# Minibinder swaps against a plasmid stabilization protein from Pseudomonadota

Target sequence: MPHLTFAVSAQRDLDRLRRFLLEKNPLAAKRATQAIKMHTSALTTAPEMGRPSDTIAGVRELLVPFGDAGYIVRYGYNERRDEVFILRVWHQKETGY

Starting binder: NLKEKEKKKEATFKIMLDILAQKVKDGEVSEEDGKKVKKRIVNLYNSPEALEILAPMDLRALRFVVQQMADQ

Co-folded model of the target and the binder:
């Protein structure tokens, strides 16, 4: 079974997203966190479910639906190491993605 | 700010090339594949998304991405 690893950048992303939601709607923060964890955990059984990045060879992006929009998880799967590596997580409405 | 992101983009680009060079030296990546991956790193650096992609990455993420490029 693949190992699931979160890069430091992805951990910072999750902290930023959670803090933003906690100020607005604590229940949404919990539900968003759970949705992201559920979808990223599914990558350990279906690592190719995200679509390939047009920009970074060997990297994929997974849509995590949530409310009217969702989150994007940028990740890669390395077959040799049997590892799913989560690089970034951001909200679809964020600038710069 | 934009100047800081450009500085990080430049630094990250150089780190990716260093990681690649070490992987080729160590035999983890062939010299031929090294040339392929170098082209991919340069293309990423020159892409309009480079600032967003490269500025926030840490070293472990950069090592992973370089290896992913090599495995493709």
């Amino acid at each position: 079974m693949p190992h699931l690893t979160f890069a430091v950048s992805a951990q910072r992303d999750l902290d930023r997203l959670r803090r933003f939601l906690l100020e607005k709607n604590p229940l949404a923060a919990k539900r968003a966190t759970q949705a992201i964890k559920m979808h990223t955990s599914a990558l350990t059984t279906a690592p190719e479910m995200g679509r390939p990045s047009d920009t970074i060879a060997g990297v994929r992006e997974l849509l995590v639906p949530f409310g009217d929009a969702g989150y994007i998880v940028r990740y890669g799967y390395n077959e040799r190491r049997d590892e799913v590596f989560i690089l970034r997580v951001w909200h679809q409405k964020e600038t710069g993605y | 700010n934009l100047k800081e992101k450009e500085k990080k983009k430049e630094a990250t680009f150089k780190i990716m090339l260093d990681i690649l060079a070490q992987k080729v030296k160590d035999g983890e990546v062939s010299e031929e594949d090294g040339k392929k991956v170098k082209k991919r790193i340069v293309n990423l650096y020159n892409s309009p998304e480079a600032l967003e992609i490269l500025a926030p990455m840490d070293l472990r993420a950069l090592r992973f991405v370089v290896q992913q490029m090599a495995d493709q």

All structures and binding changes described here were predicted by computation, and none was observed in an experiment.

## Helices 3 and 4 and the loop between them

The first candidate combined E52→Y and D58→F, and predicted affinity fell steeply from that of the starting binder, which remained the reference for comparison. Binder E52 had formed a salt bridge with target R74, while D58 had hydrogen-bonded to the backbone of target V8 and S9. The candidate could not be placed reliably on the target. Trading both carboxylates for bulky rings may have cost polar anchors and caused crowding.

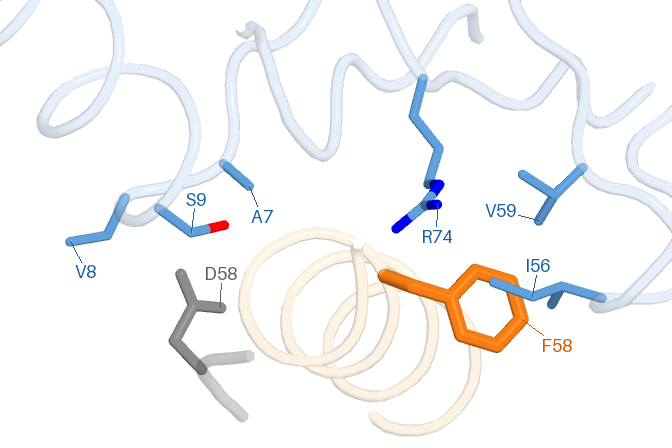
D58→F near target V8 and S9, with the candidate overlaid on the earlier pose, the old side chain in gray, the new one in orange and target residues in blue. Only one of the repeated predictions is pictured each time, with dashes for its possible hydrogen bonds; the text follows the consensus of the predictions, so the two can differ.

E52→L, Q67→V and Q68→H together were computed to be strongly unfavorable. Leucine could not keep the salt bridge to target R74, although V67 found contact with target R81. Binder Q68 had hydrogen-bonded to target N78 and the backbone of G58 and Y77, whereas histidine merely rested against target A57 and G58. The lost polar bonds were a plausible cause.

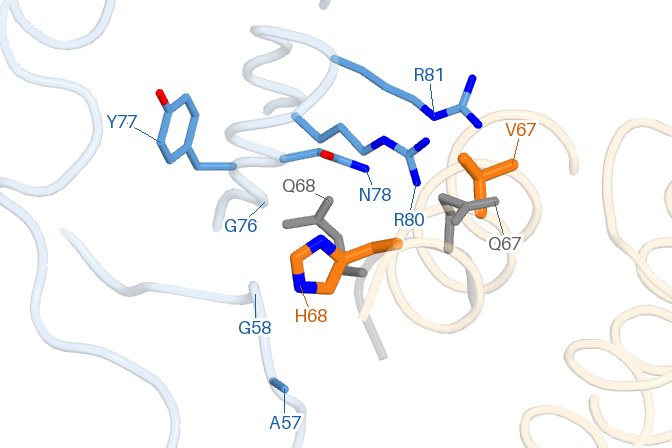
Q68→H and Q67→V with target A57, G58, Y77, N78 and R81.

## Helix 2 and the target loop from T55 to G58

With R40→Y and S47→N, predicted affinity rose, and this candidate became the reference. On the binder's helix 2, Y40 kept the arginine's contact with target A57 and added a hydrogen bond to its backbone. Binder N47, like the serine before it, only grazed target T55. Elsewhere, binder E28 paired with target R81 and binder E49 hydrogen-bonded to target T55, so the gain may have been spread across the interface.

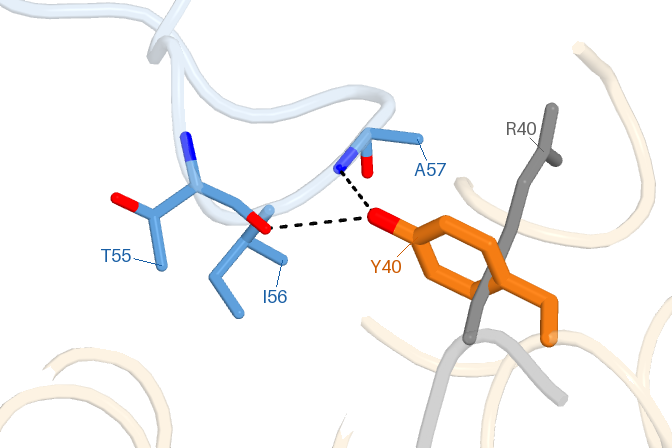
R40→Y beside target T55, I56 and A57.

The predicted effect of A61→V with Q72→K was strongly negative. Binder A61, on helix 4, had lightly touched target A7, F85 and L87, and the terminal Q72 had lain against target A57 and G58. No dependable pose emerged. A branched valine may have been too large for the alanine's space, though the lysine could also have contributed.

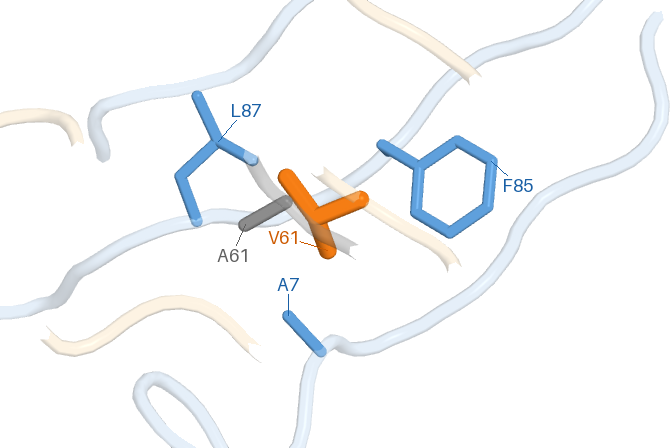
A61→V among target A7, F85 and L87.

Y40→R with A50→G left predicted affinity about level, and the reference stayed. The restored arginine touched target A57 without the backbone hydrogen bond, and glycine lost the alanine's faint contact with target T55 and I56. Binder R60 meanwhile gained a salt bridge to target E83. The tie cautioned against crediting the earlier gain to tyrosine alone.

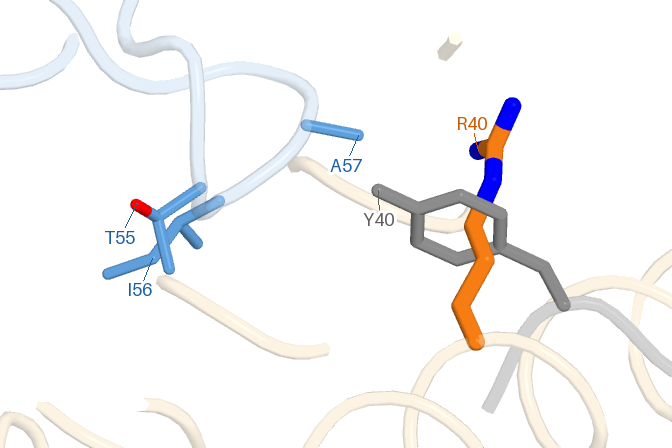
Y40→R next to target T55, I56 and A57.

## Helix 4 and its surroundings

L2→K and L59→E were computed to be neutral and were not kept. Neither binder position, in helices 1 and 4 respectively, made lasting contact with the target before or after, which probably explained why charges were tolerated there.

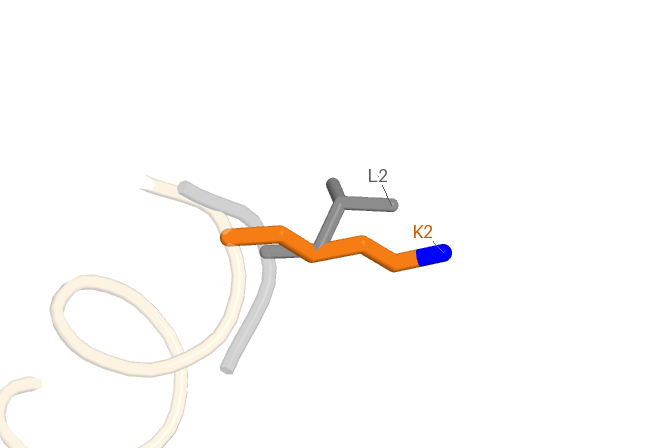
L2→K, with no target residue near enough to be drawn.

Predicted affinity dropped sharply for A61→P with F64→L. Binder F64 had covered a broad patch of the target's sheet, comprising G76, Y77, N78, E83 and F85, with binder A61 close by. The candidate's placement was uncertain. Leucine offers less flat surface than phenylalanine, and proline tends to disrupt a helix, so either could have been responsible.

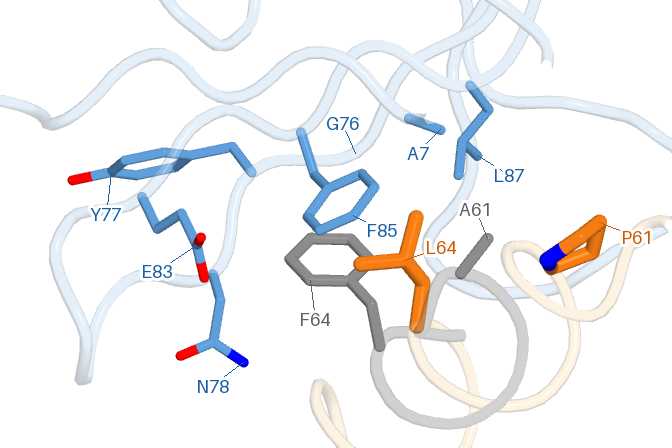
F64→L and A61→P near target G76, N78, F85 and L87, with the candidate overlaid on the earlier pose.

E49→R with R63→E had a positive predicted effect, and both swaps entered the reference. On binder helix 3, R49 gave up the glutamate's hydrogen bond to target T55 but reached the backbone of target Y97, despite lying near the like-charged target R74. Binder R63 had made no lasting contact, whereas E63 formed a salt bridge with target R81. Binder R60 also paired with target E83. Better charge matching along helix 4 may have helped, but neither swap was tested alone.

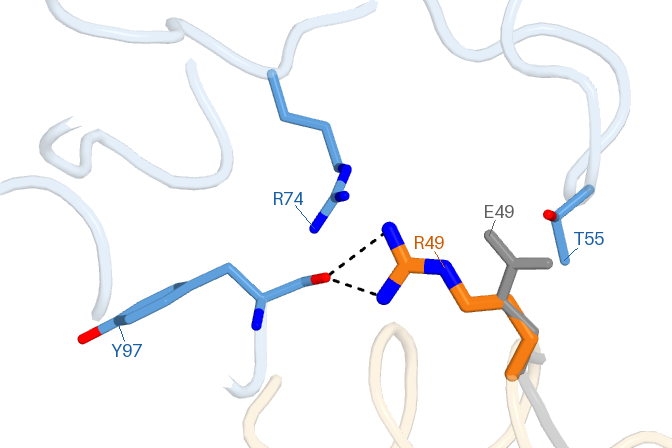
E49→R with target T55, R74 and Y97.

For K7→E with L51→V, predicted affinity was essentially unchanged, so the reference stood. Neither binder position engaged the target in either form. Small rearrangements elsewhere, including the loss of binder Y40's hydrogen bond to target A57, had no evident net cost.

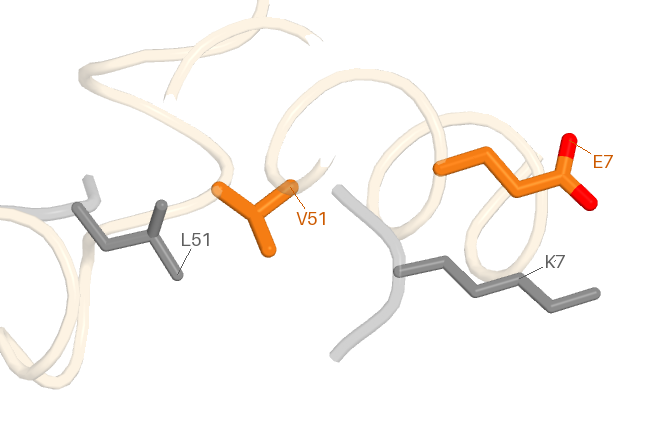
K7→E and L51→V, with no target residue within drawing range.

The pair L54→K and R60→H was computed to be highly unfavorable. Binder L54 had made hydrophobic contact with target I56, and binder R60 had lain against target F85 while pairing with E83. No trustworthy complex was obtained. Lysine probably suited the isoleucine poorly, and histidine lacks arginine's reach and dependable charge.

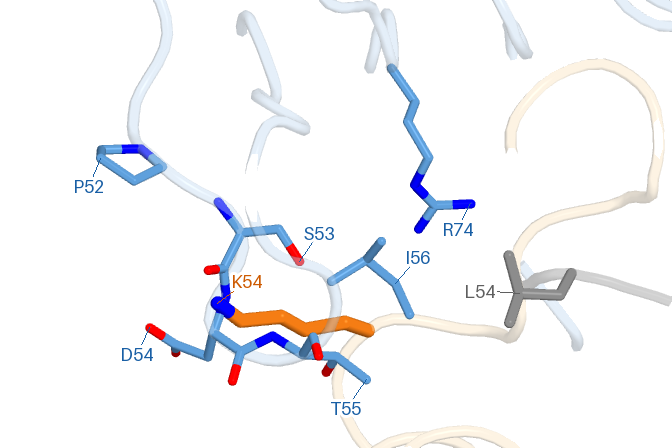
L54→K near target T55, I56 and R74, with the candidate overlaid on the earlier pose.

Y40→K, R60→D and A61→T lowered predicted affinity. Binder K40 lost the tyrosine's backbone hydrogen bonds and only skimmed target A57. Binder D60 lost the salt bridge to target E83 and most of the contact with F85, as might be expected of a short acidic side chain. Binder T61 pressed more closely than alanine against target F85 and L87, but the candidate as a whole did not benefit.

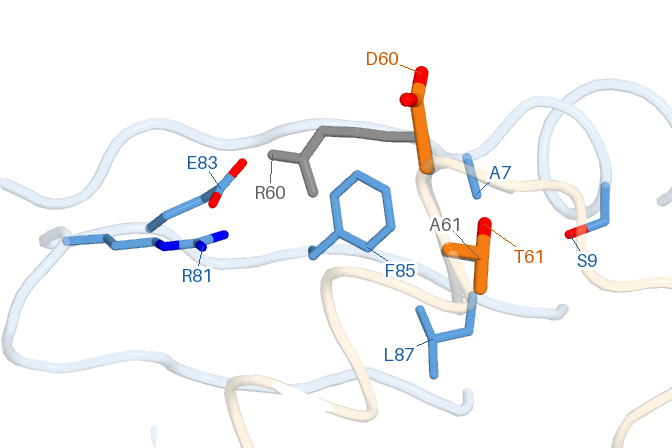
A61→T and R60→D with target E83, F85 and L87.

## Contacts around target R81 and the target's C-terminus

The predicted effect was negative for R49→V with Q67→W. Binder V49 was too short to reach the backbone of target Y97 and only brushed T55. Binder W67 lay against target R81, as glutamine had, but the salt bridge from binder E63 to that arginine disappeared. The large ring may have interfered with the pairing.

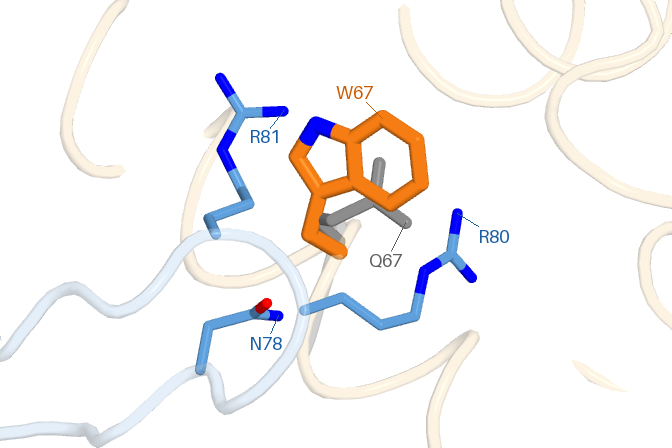
Q67→W beside target N78, R80 and R81.

E52→A with Q68→R was computed to make little difference and was not adopted. In the reference, binder E52 now only rested against target G96. Alanine instead touched target W90 and made a backbone hydrogen bond to R88. Binder R68 kept the hydrogen bond to the backbone of target Y77 but lost those to G58 and N78. New contacts along helix 3 may have offset those losses.

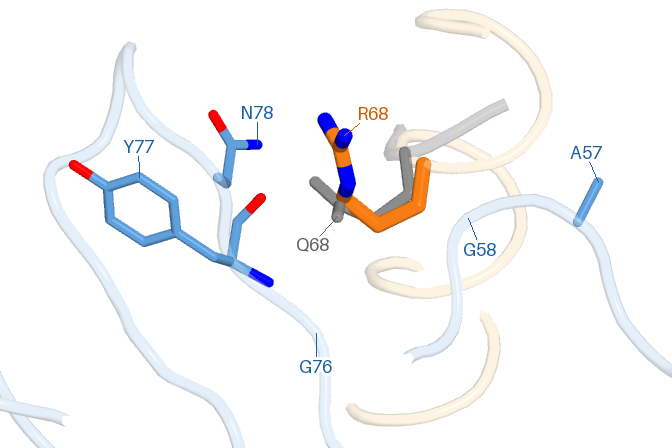
Q68→R with target G58, Y77 and N78.

A large fall in predicted affinity followed E63→R with F64→L. Binder R63 lost the salt bridge to target R81. Binder L64 touched target F85 and L87 but no longer covered G76, Y77, N78 or E83. Both candidates containing L64 had fared very poorly, suggesting that the aromatic ring mattered, although each carried another swap.

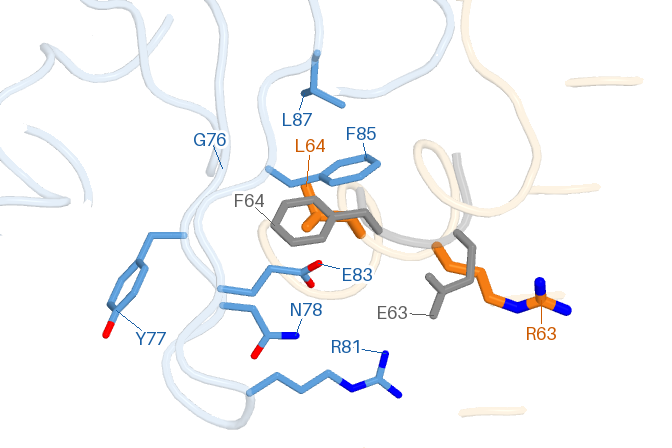
F64→L and E63→R with target G76, N78, R81, E83 and F85.

## Position 40 and the rest of the bundle

Predicted affinity held roughly steady with Y40→F and E52→D, and the reference was retained. Binder F40 kept contact with target A57 but, lacking a hydroxyl, lost the hydrogen bonds to the backbone of target T55 and A57. Binder D52 touched target G96 as glutamate had. The tyrosine's hydrogen bonds therefore seemed dispensable.

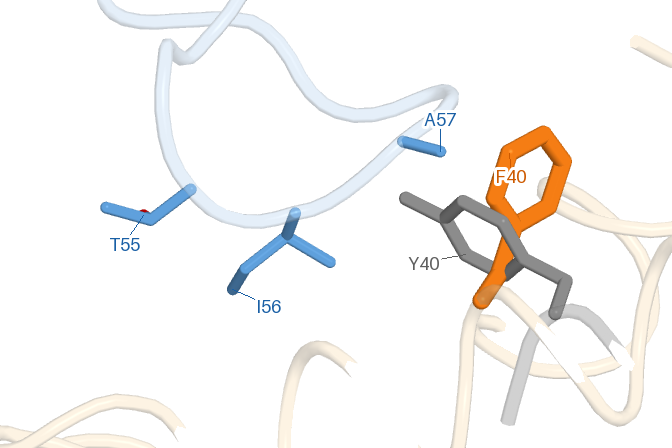
Y40→F alongside target T55, I56 and A57.

Y40→W with D58→G was computed to be unfavorable. Binder W40 still met target A57, though without hydrogen bonds. Glycine removed binder D58's contact and backbone hydrogen bond with target V8, and binder V65 lost touch with target L87. Since phenylalanine had been tolerated at position 40, the missing aspartate was a reasonable suspect, but tryptophan's bulk could not be excluded.

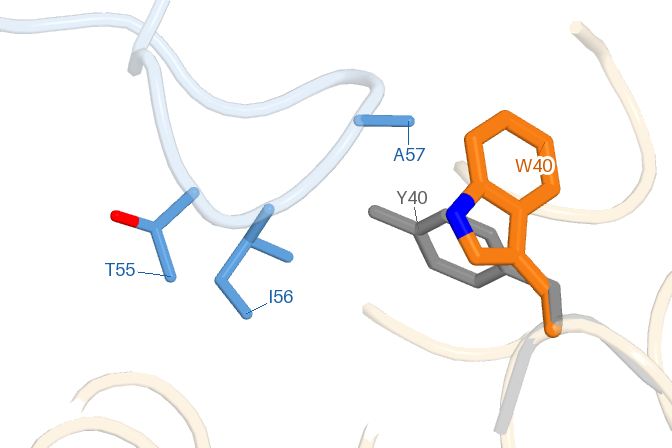
Y40→W against target T55, I56 and A57.

With K7→E, I15→L and L62→I, predicted affinity rose, and the candidate became the reference. None of these binder positions, in helices 1 and 4, had steady contact with the target before or after. Binder M69 gained contact with target A57, while binder Y40 lost its hydrogen bond there. The contacts did not explain the gain, which may have reflected subtle repacking within the binder.

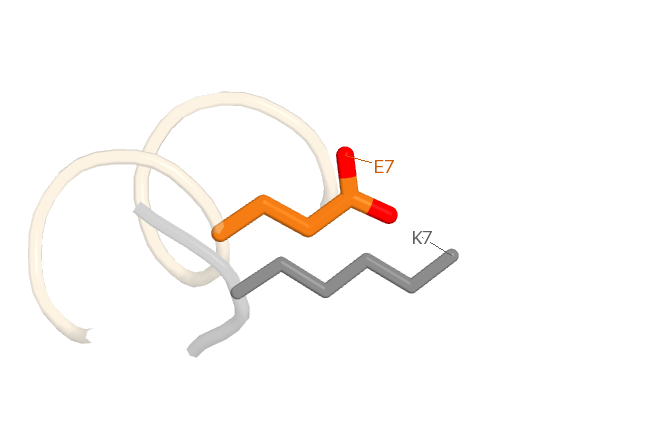
K7→E, with the previous binder overlaid on the new pose and no target residue close enough to draw.

## What the target wants from a binder

That last candidate was the best overall, and its predicted affinity was far above the starting binder's. It had a confidently modelled interface and carried K7→E, I15→L, R40→Y, S47→N, E49→R, L62→I and R63→E.

Final binder: NLKEKEEKKEATFKLMLDILAQKVKDGEVSEEDGKKVKKYIVNLYNNPRALEILAPMDLRAIEFVVQQMADQ

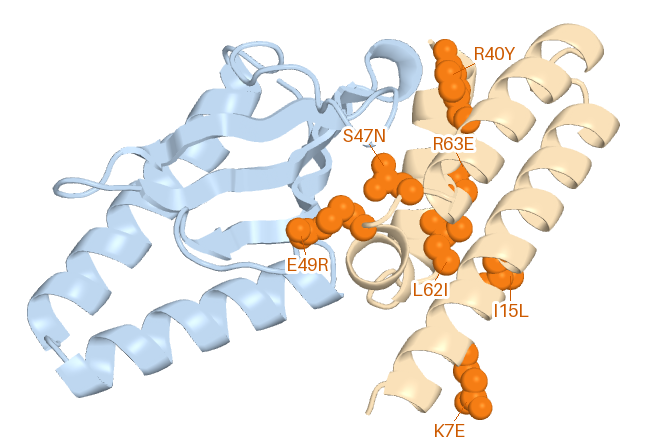
The whole final complex, with the target in pale blue, the binder in pale orange and side chains that differ from the start as orange spheres.

Because swaps always came in groups, preferences at single positions remained inferences. The predictions favored a binder with helix 4 laid across the target's sheet: aromatic F64 over target G76, N78 and F85, small A61 and long, basic R60 by target F85, and hydrophobic V65 on target L87. Around that core they favored polar partners, with binder Q68 bonding to target G58, Y77 and N78, acidic E63 and D71 facing target R81 and R80, and D58 bonding to the backbone of target V8.

On helix 3, the favored design had hydrophobic I53 against target T55 and I56, and a long R49 reaching target Y97. Binder position 40, beside target A57, accepted tyrosine, phenylalanine or arginine, and position 52 accepted glutamate, aspartate or alanine.

The predictions disfavored candidates that replaced binder A61, shrank F64, removed D58, shortened R60 or R49, or put a charge at position 54, histidine at 68, tryptophan at 67 or a bulky hydrophobic residue at 52. Positions away from the target were generally tolerant and still worth exploring, since one group of swaps there raised predicted affinity.